# Side-chain swaps in a nanobody designed against UPF0551 protein C8orf38

The target was the mitochondrial UPF0551 protein C8orf38 of Lygus hesperus, possibly a single domain of it: MILLRNFHLVPSRTCRSFSARSSPSPADYCINLVKQYDYENFLCTLLLPGNLRRAAFCIRAFNIEVSLIGDKITEENIGLMRYKWWNEALGGIYNEKSALKHPVVLELNKVIKEHKLLKRQFTRLITARSNSIPKTGFKTMTDMEAYAEESTSPVYYLILQAAGTNVLNVPTYL

The starting binder was a 112-residue nanobody: EVQLVESGGGLVQAGGSLRLSCVASGISLPDHNIAWYRQPPGNERDWVATIFELWIDPADSVKGRFTVSRDNAKNTLYLQMNSLEPEDTATYYCWDHFGNIWGQGTLVTVSS

Predicted structure:
Amino acid sequence: MILLRNFHLVPSRTCRSFSARSSPSPADYCINLVKQYDYENFLCTLLLPGNLRRAAFCIRAFNIEVSLIGDKITEENIGLMRYKWWNEALGGIYNEKSALKHPVVLELNKVIKEHKLLKRQFTRLITARSNSIPKTGFKTMTDMEAYAEESTSPVYYLILQAAGTNVLNVPTYL
Amino acid sequence: EVQLVESGGGLVQAGGSLRLSCVASGISLPDHNIAWYRQPPGNERDWVATIFELWIDPADSVKGRFTVSRDNAKNTLYLQMNSLEPEDTATYYCWDHFGNIWGQGTLVTVSS
């Protein structure tokens, strides 16, 4: 069953001012983020069963937020500050501290608890991007392959874990 | 250098309205997770509302009375406070979650 919620979010429209009395739910925010920045996976994720679909949108929204940090900053230290913030936000979730008021963090808190997702996989996604700050490119094919692995495979491990797959024996190339 | 500067505080009668501003420099407000906090006299800071991109989440205590808005061209965040009550008396701060940067605060006093 596919439920298409609120698609009138227009995050690419730069307006001079905006005011809202209510915002979409954290779950809907994640759906809209994936739709805007990763449309192919938005369509694929719609085909998943309901509880897995919510988790997959959340995991992919997290990956998009982390991947966009490099695109949105002009200063390396501001980018490192944002990666540190995401690590601290994850720490807060896994230590059951008060949730930070960010829609993806709020949704992650629910999804991580429901599916007992591994913190390490989220940390790998952050580290892959933070390690690529100051680089102008990859020096070797091995470096490029490592980046591709660390920026992609953890998403699939997390989705498989949410589906109930035992990830202890899952190959790194998944 | 990242800075946040609040303004617009003052004395207002109960039932009145006031609009606070938070002007940012060194960051683009739409790309940051910014919050309004308030510190009543003799108490700890309380969360008021958060804005991230188009996401707005107000605290229950101010829902329906306070409205958050942003002017991207001026890189300025606004807090419109209506139906003010004496318990809204506090120093109001804006905070950048990502940078852990606080403004200097602006005092709001609501008289009965």

The site on the target combined helical residues, including Y29, E65, K72, R82, W85, P103 and L106, with the loop residues S23, P24, K101 and H102. The nanobody's CDR1 lay near the target's K72 and R82, its CDR2 near Y29 and P103, and its CDR3 near W85. Residues are numbered sequentially along each chain, not by an antibody scheme. All structures and binding effects described here came from computation rather than experiment. Each variant was built on the running best and compared with it, and every swap was in the binder.

## The starting contacts of the three CDRs

The first variant, W55→Y in CDR2, was predicted to bind much more weakly. The tryptophan had rested against the target's S23, P24, Y29, P103 and L106, whereas the tyrosine variant could not be placed reliably. A single ring with a polar hydroxyl probably covered this largely nonpolar patch less well than the broad indole.

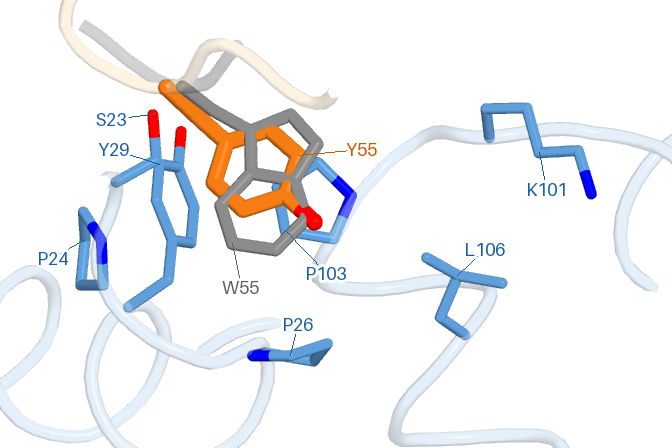
W55→Y near the target's P24, Y29, P103 and L106, with the old side chain in gray, the new one in orange and target residues in blue. Here and below, any dashes link polar atoms that lie close in one sampled model; the text goes by what most predictions agree on, which may be fewer bonds.

With I56→Q, D57→Y and G99→D together, predicted affinity fell steeply. I56 had packed against the target's F18 and A20 and made a backbone hydrogen bond to S23, while D57 and G99 had only grazed the target's K101 and M81, respectively. No dependable binding mode emerged, and the loss could not be traced to one swap.

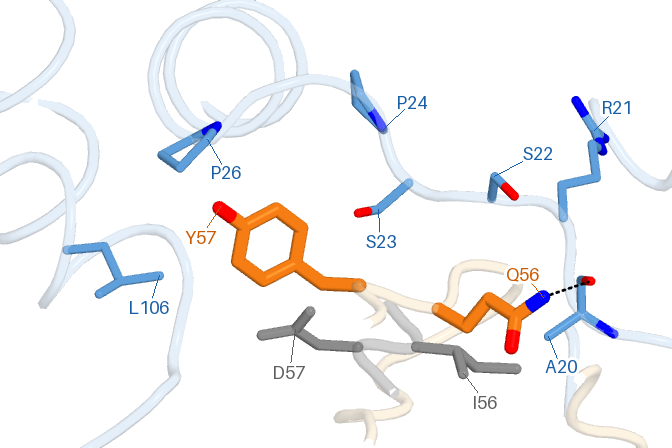
I56→Q and D57→Y near the target's A20, S23 and P24.

Pairing D31→A with F52→I made the modelled interface deteriorate severely, leaving the binder's position uncertain. D31 had formed a salt bridge with the target's K72, and F52 had sat among the target's Y29, E65, H102 and P103. Removing either the charge or the flat ring could have been responsible.

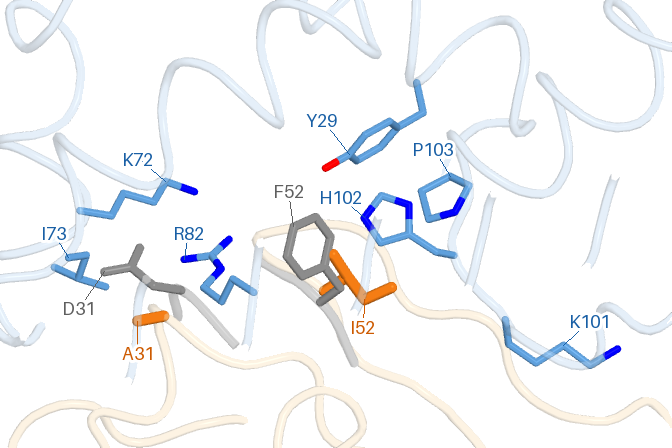
F52→I and D31→A with the target's Y29, K72, R82, H102 and P103.

F98→I, alone in CDR3, was also predicted to bind far more weakly. The phenylalanine had lain against the target's R82 and W85, and its replacement gave no trustworthy placement. Aromatic faces pair well with both arginine and tryptophan, so hydrophobicity without a ring was apparently insufficient. The starting design remained the running best.

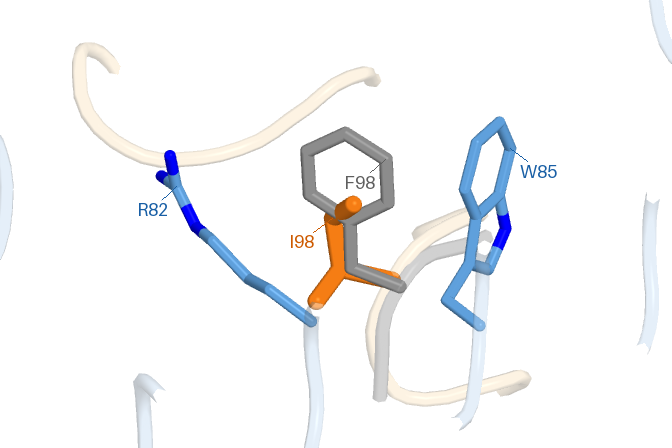
F98→I beside the target's R82 and W85.

## CDR2 and its neighbouring loops

The variant carrying F52→Y and E53→Q was predicted to bind more tightly. Y52 kept the packing of the phenylalanine and added a hydrogen bond to the target's E65. E53 had bridged to the target's K72 but also lay close to the like-charged E65, whereas neutral Q53 only brushed the target's Y29 and K72. The new bond and the relief of repulsion may each have helped, outweighing the lost salt bridge and some lost packing by the binder's W55 and H97. Both swaps were carried forward.

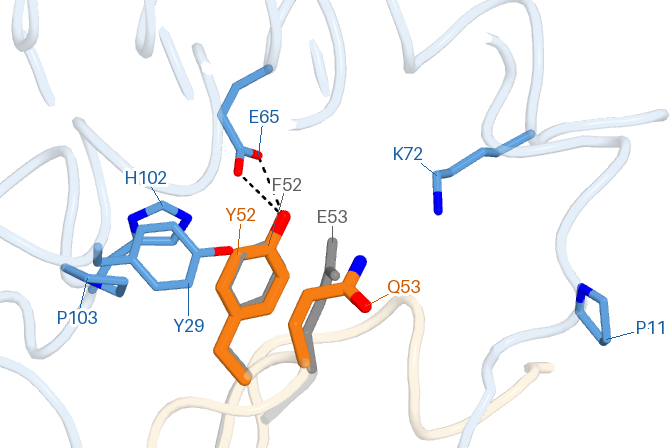
F52→Y and E53→Q among the target's Y29, E65, K72, H102 and P103.

Predicted affinity rose again with L54→D, which joined the running best. The leucine had packed on the target's F18, and the aspartate lay against P24 instead. The binder's Q53 settled onto the target's Y29, while W55 lost its contact with that ring and its hydrogen bond to the target's P24 backbone. The loop seemed to have reseated, but these exchanges did not clearly explain the gain.

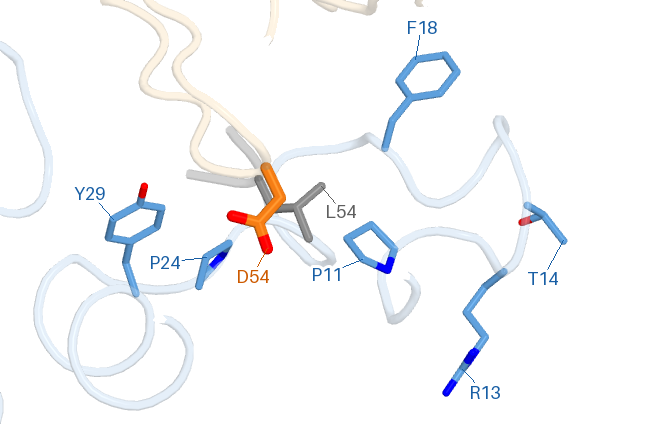
L54→D near the target's F18, P24 and Y29.

H32→Q, I56→T and H97→S together improved the modelled interface. H32 by then had no steady partner, and Q32 merely skimmed the target's R82. T56 preserved the backbone hydrogen bond to the target's S23. The clearest change was at position 97, where packing against the target's W85 and L100 gave way to hydrogen bonds with W85 from the serine's backbone and side chain. A small polar residue plausibly fitted better there, although its contribution was not isolated. All three swaps were kept.

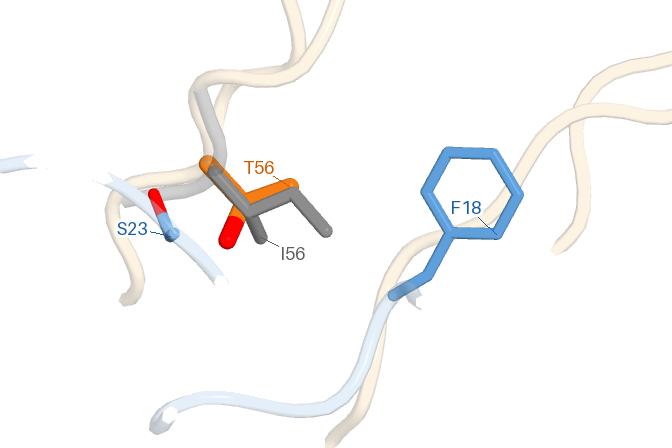
I56→T beside the target's F18 and S23.

## The aromatic contacts and their surroundings

Combining D54→N, F98→R and G99→I lowered predicted affinity, and the variant was set aside. N54 still lay on the target's P24, and I99 packed on its M81. F98 had contacted the target's R82, W85 and H102; the arginine retained W85 but brought a positive charge close to R82. That repulsion, with the loss of the ring, was the likeliest cause.

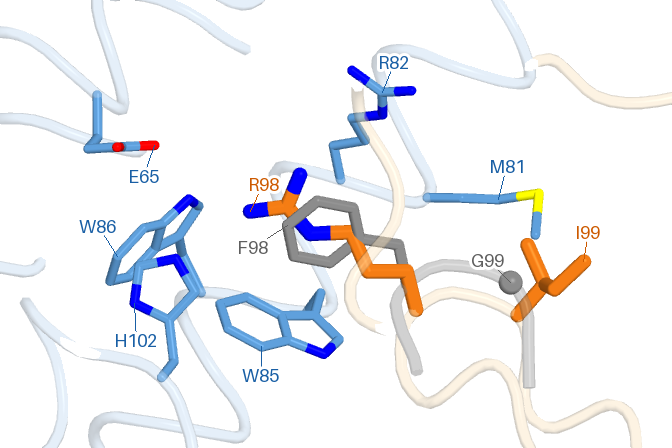
F98→R and G99→I near the target's M81, R82, W85 and H102.

Y52→L with W55→T was predicted to bind much more weakly, and no reliable complex was obtained. Y52 had supplied ring packing and the hydrogen bond to the target's E65, while W55 had come to cover the target's K101, H102, P103 and L106. The smaller side chains presumably could not fill this surface, though their separate effects were unresolved.

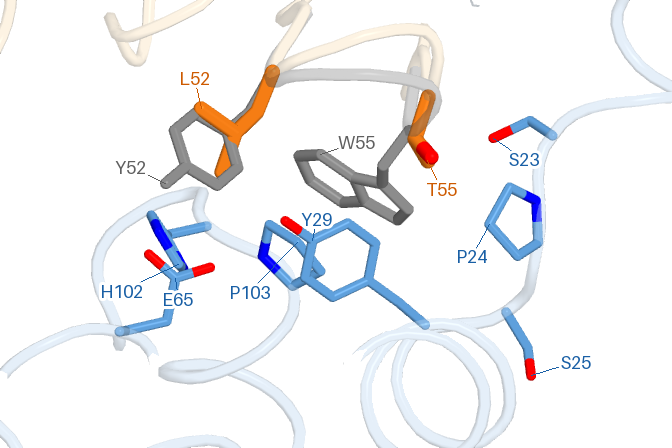
W55→T and Y52→L, with the variant laid onto the earlier design's pose, near the target's Y29, E65, H102 and P103.

Q53→K left predicted affinity essentially unchanged and was not adopted. Lysine packed on the target's Y29 as glutamine had, and formed no salt bridge with E65. The contact probably depended on the aliphatic stem that both residues share.

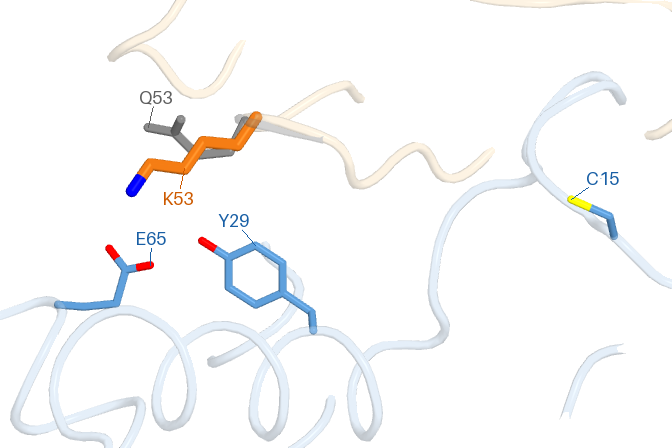
Q53→K near the target's Y29 and E65.

## CDR1, CDR3 and the region around the target's R82

The modelled interface neither improved nor deteriorated appreciably with D31→Q, so the aspartate stayed. Both residues made only glancing contact with the target's K72 and R82. The salt bridge of the starting design was already absent from the running best, which may be why removing the charge mattered so little.

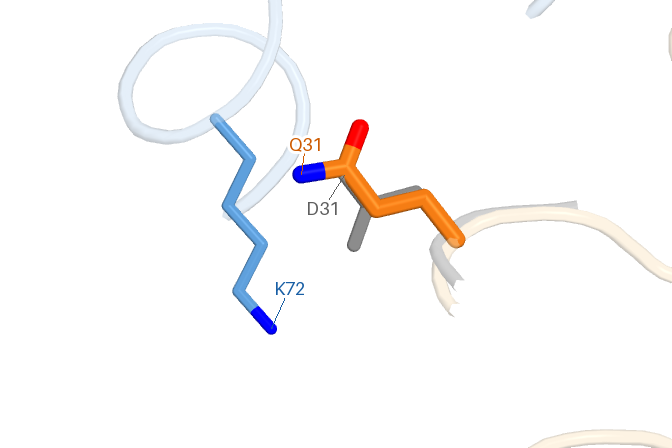
D31→Q beside the target's K72.

When S97→I was combined with F98→E, predicted affinity dropped sharply. I97 packed on the target's W85 but lost the serine's hydrogen bonds. E98 touched W85 and hydrogen-bonded to the target's H102, yet no longer lay against R82. The binder shifted, bringing its D31 onto the target's K72, its N33 onto H102 and its D96 into a salt bridge with R82. These additions evidently did not make up for what the two swaps removed.

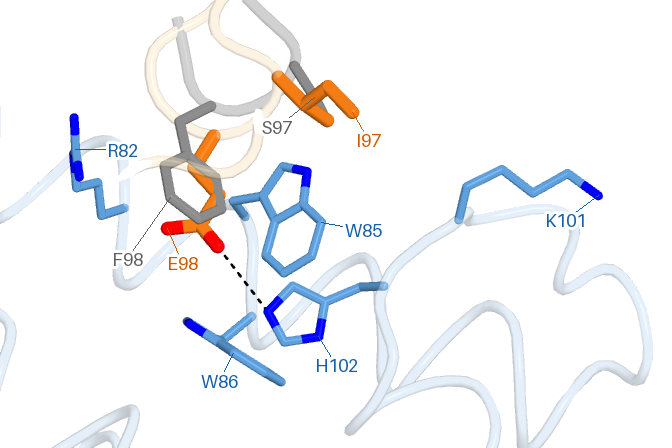
F98→E and S97→I among the target's R82, W85 and H102.

The Q32→D variant was predicted to bind about as tightly as the running best, which it did not replace. A faint contact with the target's R82 became a salt bridge, and the binder's D31 gained packing on the target's K72. The ion pair may have done little more than repay the cost of stripping water from its charges.

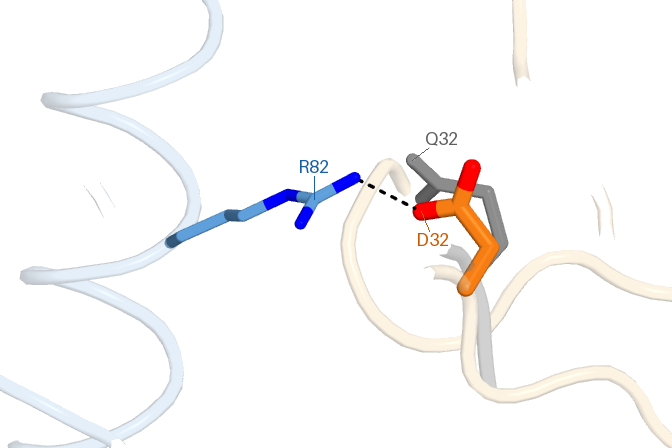
Q32→D beside the target's R82.

## From the target's W85 to its N-terminal loop

Y52→W together with F98→G caused a large deterioration of the modelled interface. W52 hydrogen-bonded to the target's Y29, E65 and H102 and kept most of the tyrosine's packing, whereas G98 scarcely reached the target's M81 and W85. The binder's N33 and W55 gained contacts, but its Q53 and D54 lost theirs. Removing the ring at position 98 probably contributed, given the result with isoleucine, although the bulkier W52 may also have displaced its neighbours.

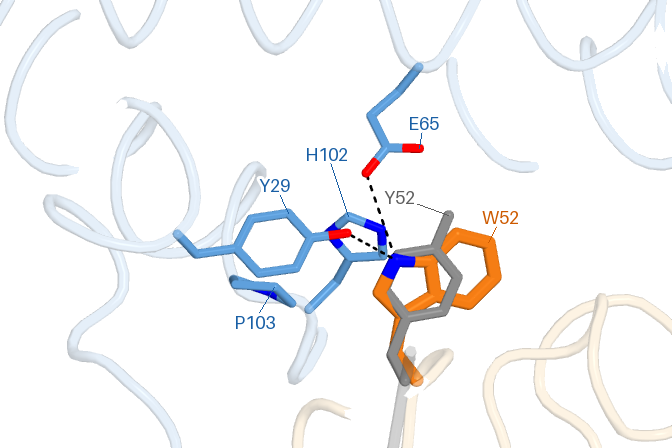
Y52→W among the target's Y29, E65, H102 and P103.

D54→Y and T56→Y produced no clear change in predicted affinity and were not retained. Y54 extended from the target's P24 to its F18 and Y29 and hydrogen-bonded to the target's N32. Y56 added packing on the target's F18 and S19 while keeping the backbone bond to S23. The binder's W55 and P58 also gained contacts. Much of the added surface involved the target's N-terminal stretch, which may be too flexible to reward it.

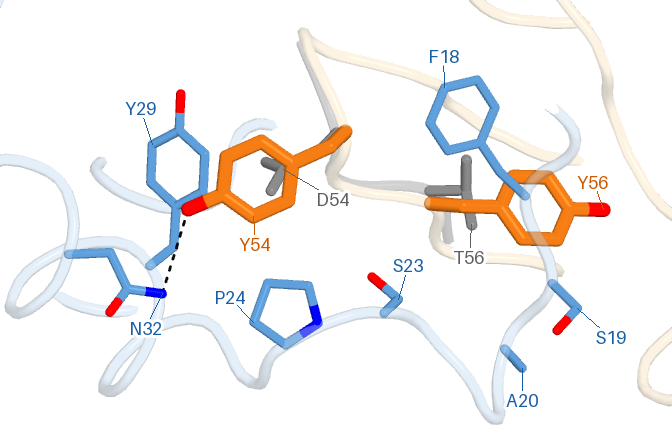
D54→Y and T56→Y with the target's F18, S19, S23, P24, Y29 and N32.

Predicted affinity held level with T50→N, D54→N and G99→L, and the running best stood. N50 and N54 preserved the contacts with the target's K101 and P24, respectively, while L99 added packing on the target's I78 and M81. This tolerance of N54 and of bulk at position 99 further implicated F98→R in the earlier three-swap loss.

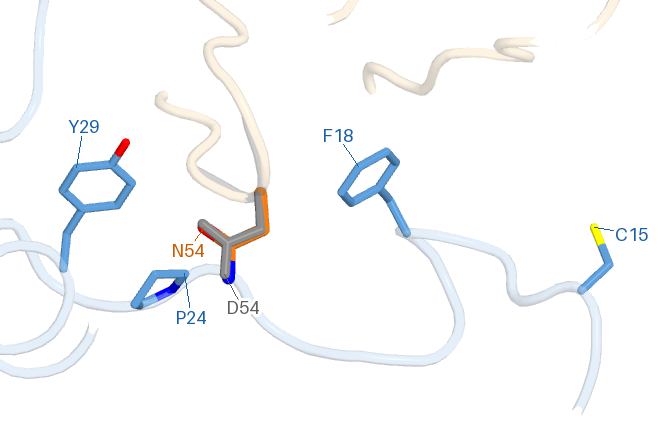
D54→N near the target's F18, P24 and Y29.

## The resulting interface

The best design overall carried H32→Q, F52→Y, E53→Q, L54→D, I56→T and H97→S: EVQLVESGGGLVQAGGSLRLSCVASGISLPDQNIAWYRQPPGNERDWVATIYQDWTDPADSVKGRFTVSRDNAKNTLYLQMNSLEPEDTATYYCWDSFGNIWGQGTLVTVSS

It was predicted to bind far more tightly than the starting nanobody, with a confidently modelled interface.

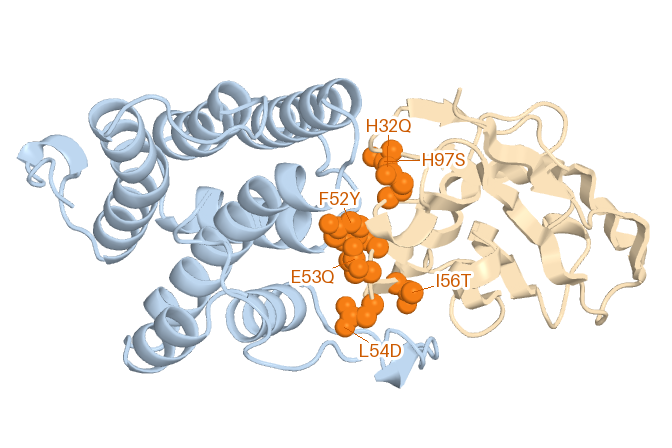
The whole final complex, with the target in pale blue, the binder in pale orange and the side chains that differ from the start as orange spheres.

The predictions favored an interface built on three aromatic binder residues: tyrosine at 52, packing on the target's Y29, H102 and P103 and bonding to E65; tryptophan at 55, covering the target's K101 to P103 and L106; and phenylalanine at 98, against the target's R82, W85 and H102. Single swaps supported W55 and F98 directly, whereas the case for Y52 rested on combined ones.

Around these, the predictions favored serine at 97 to hydrogen-bond with the target's W85, glutamine or lysine at 53 against its Y29, aspartate over leucine at 54, and threonine at 56, whose backbone met the target's S23. The binder's N33, W47 and T50 held the target's K101 throughout to the final design's interface. Extra charge pairing from CDR1 and extra bulk at 54, 56 or 99 brought no predicted benefit. The changes to avoid were shrinking or removing the aromatic rings and, less certainly, placing like charges beside the target's E65 or R82.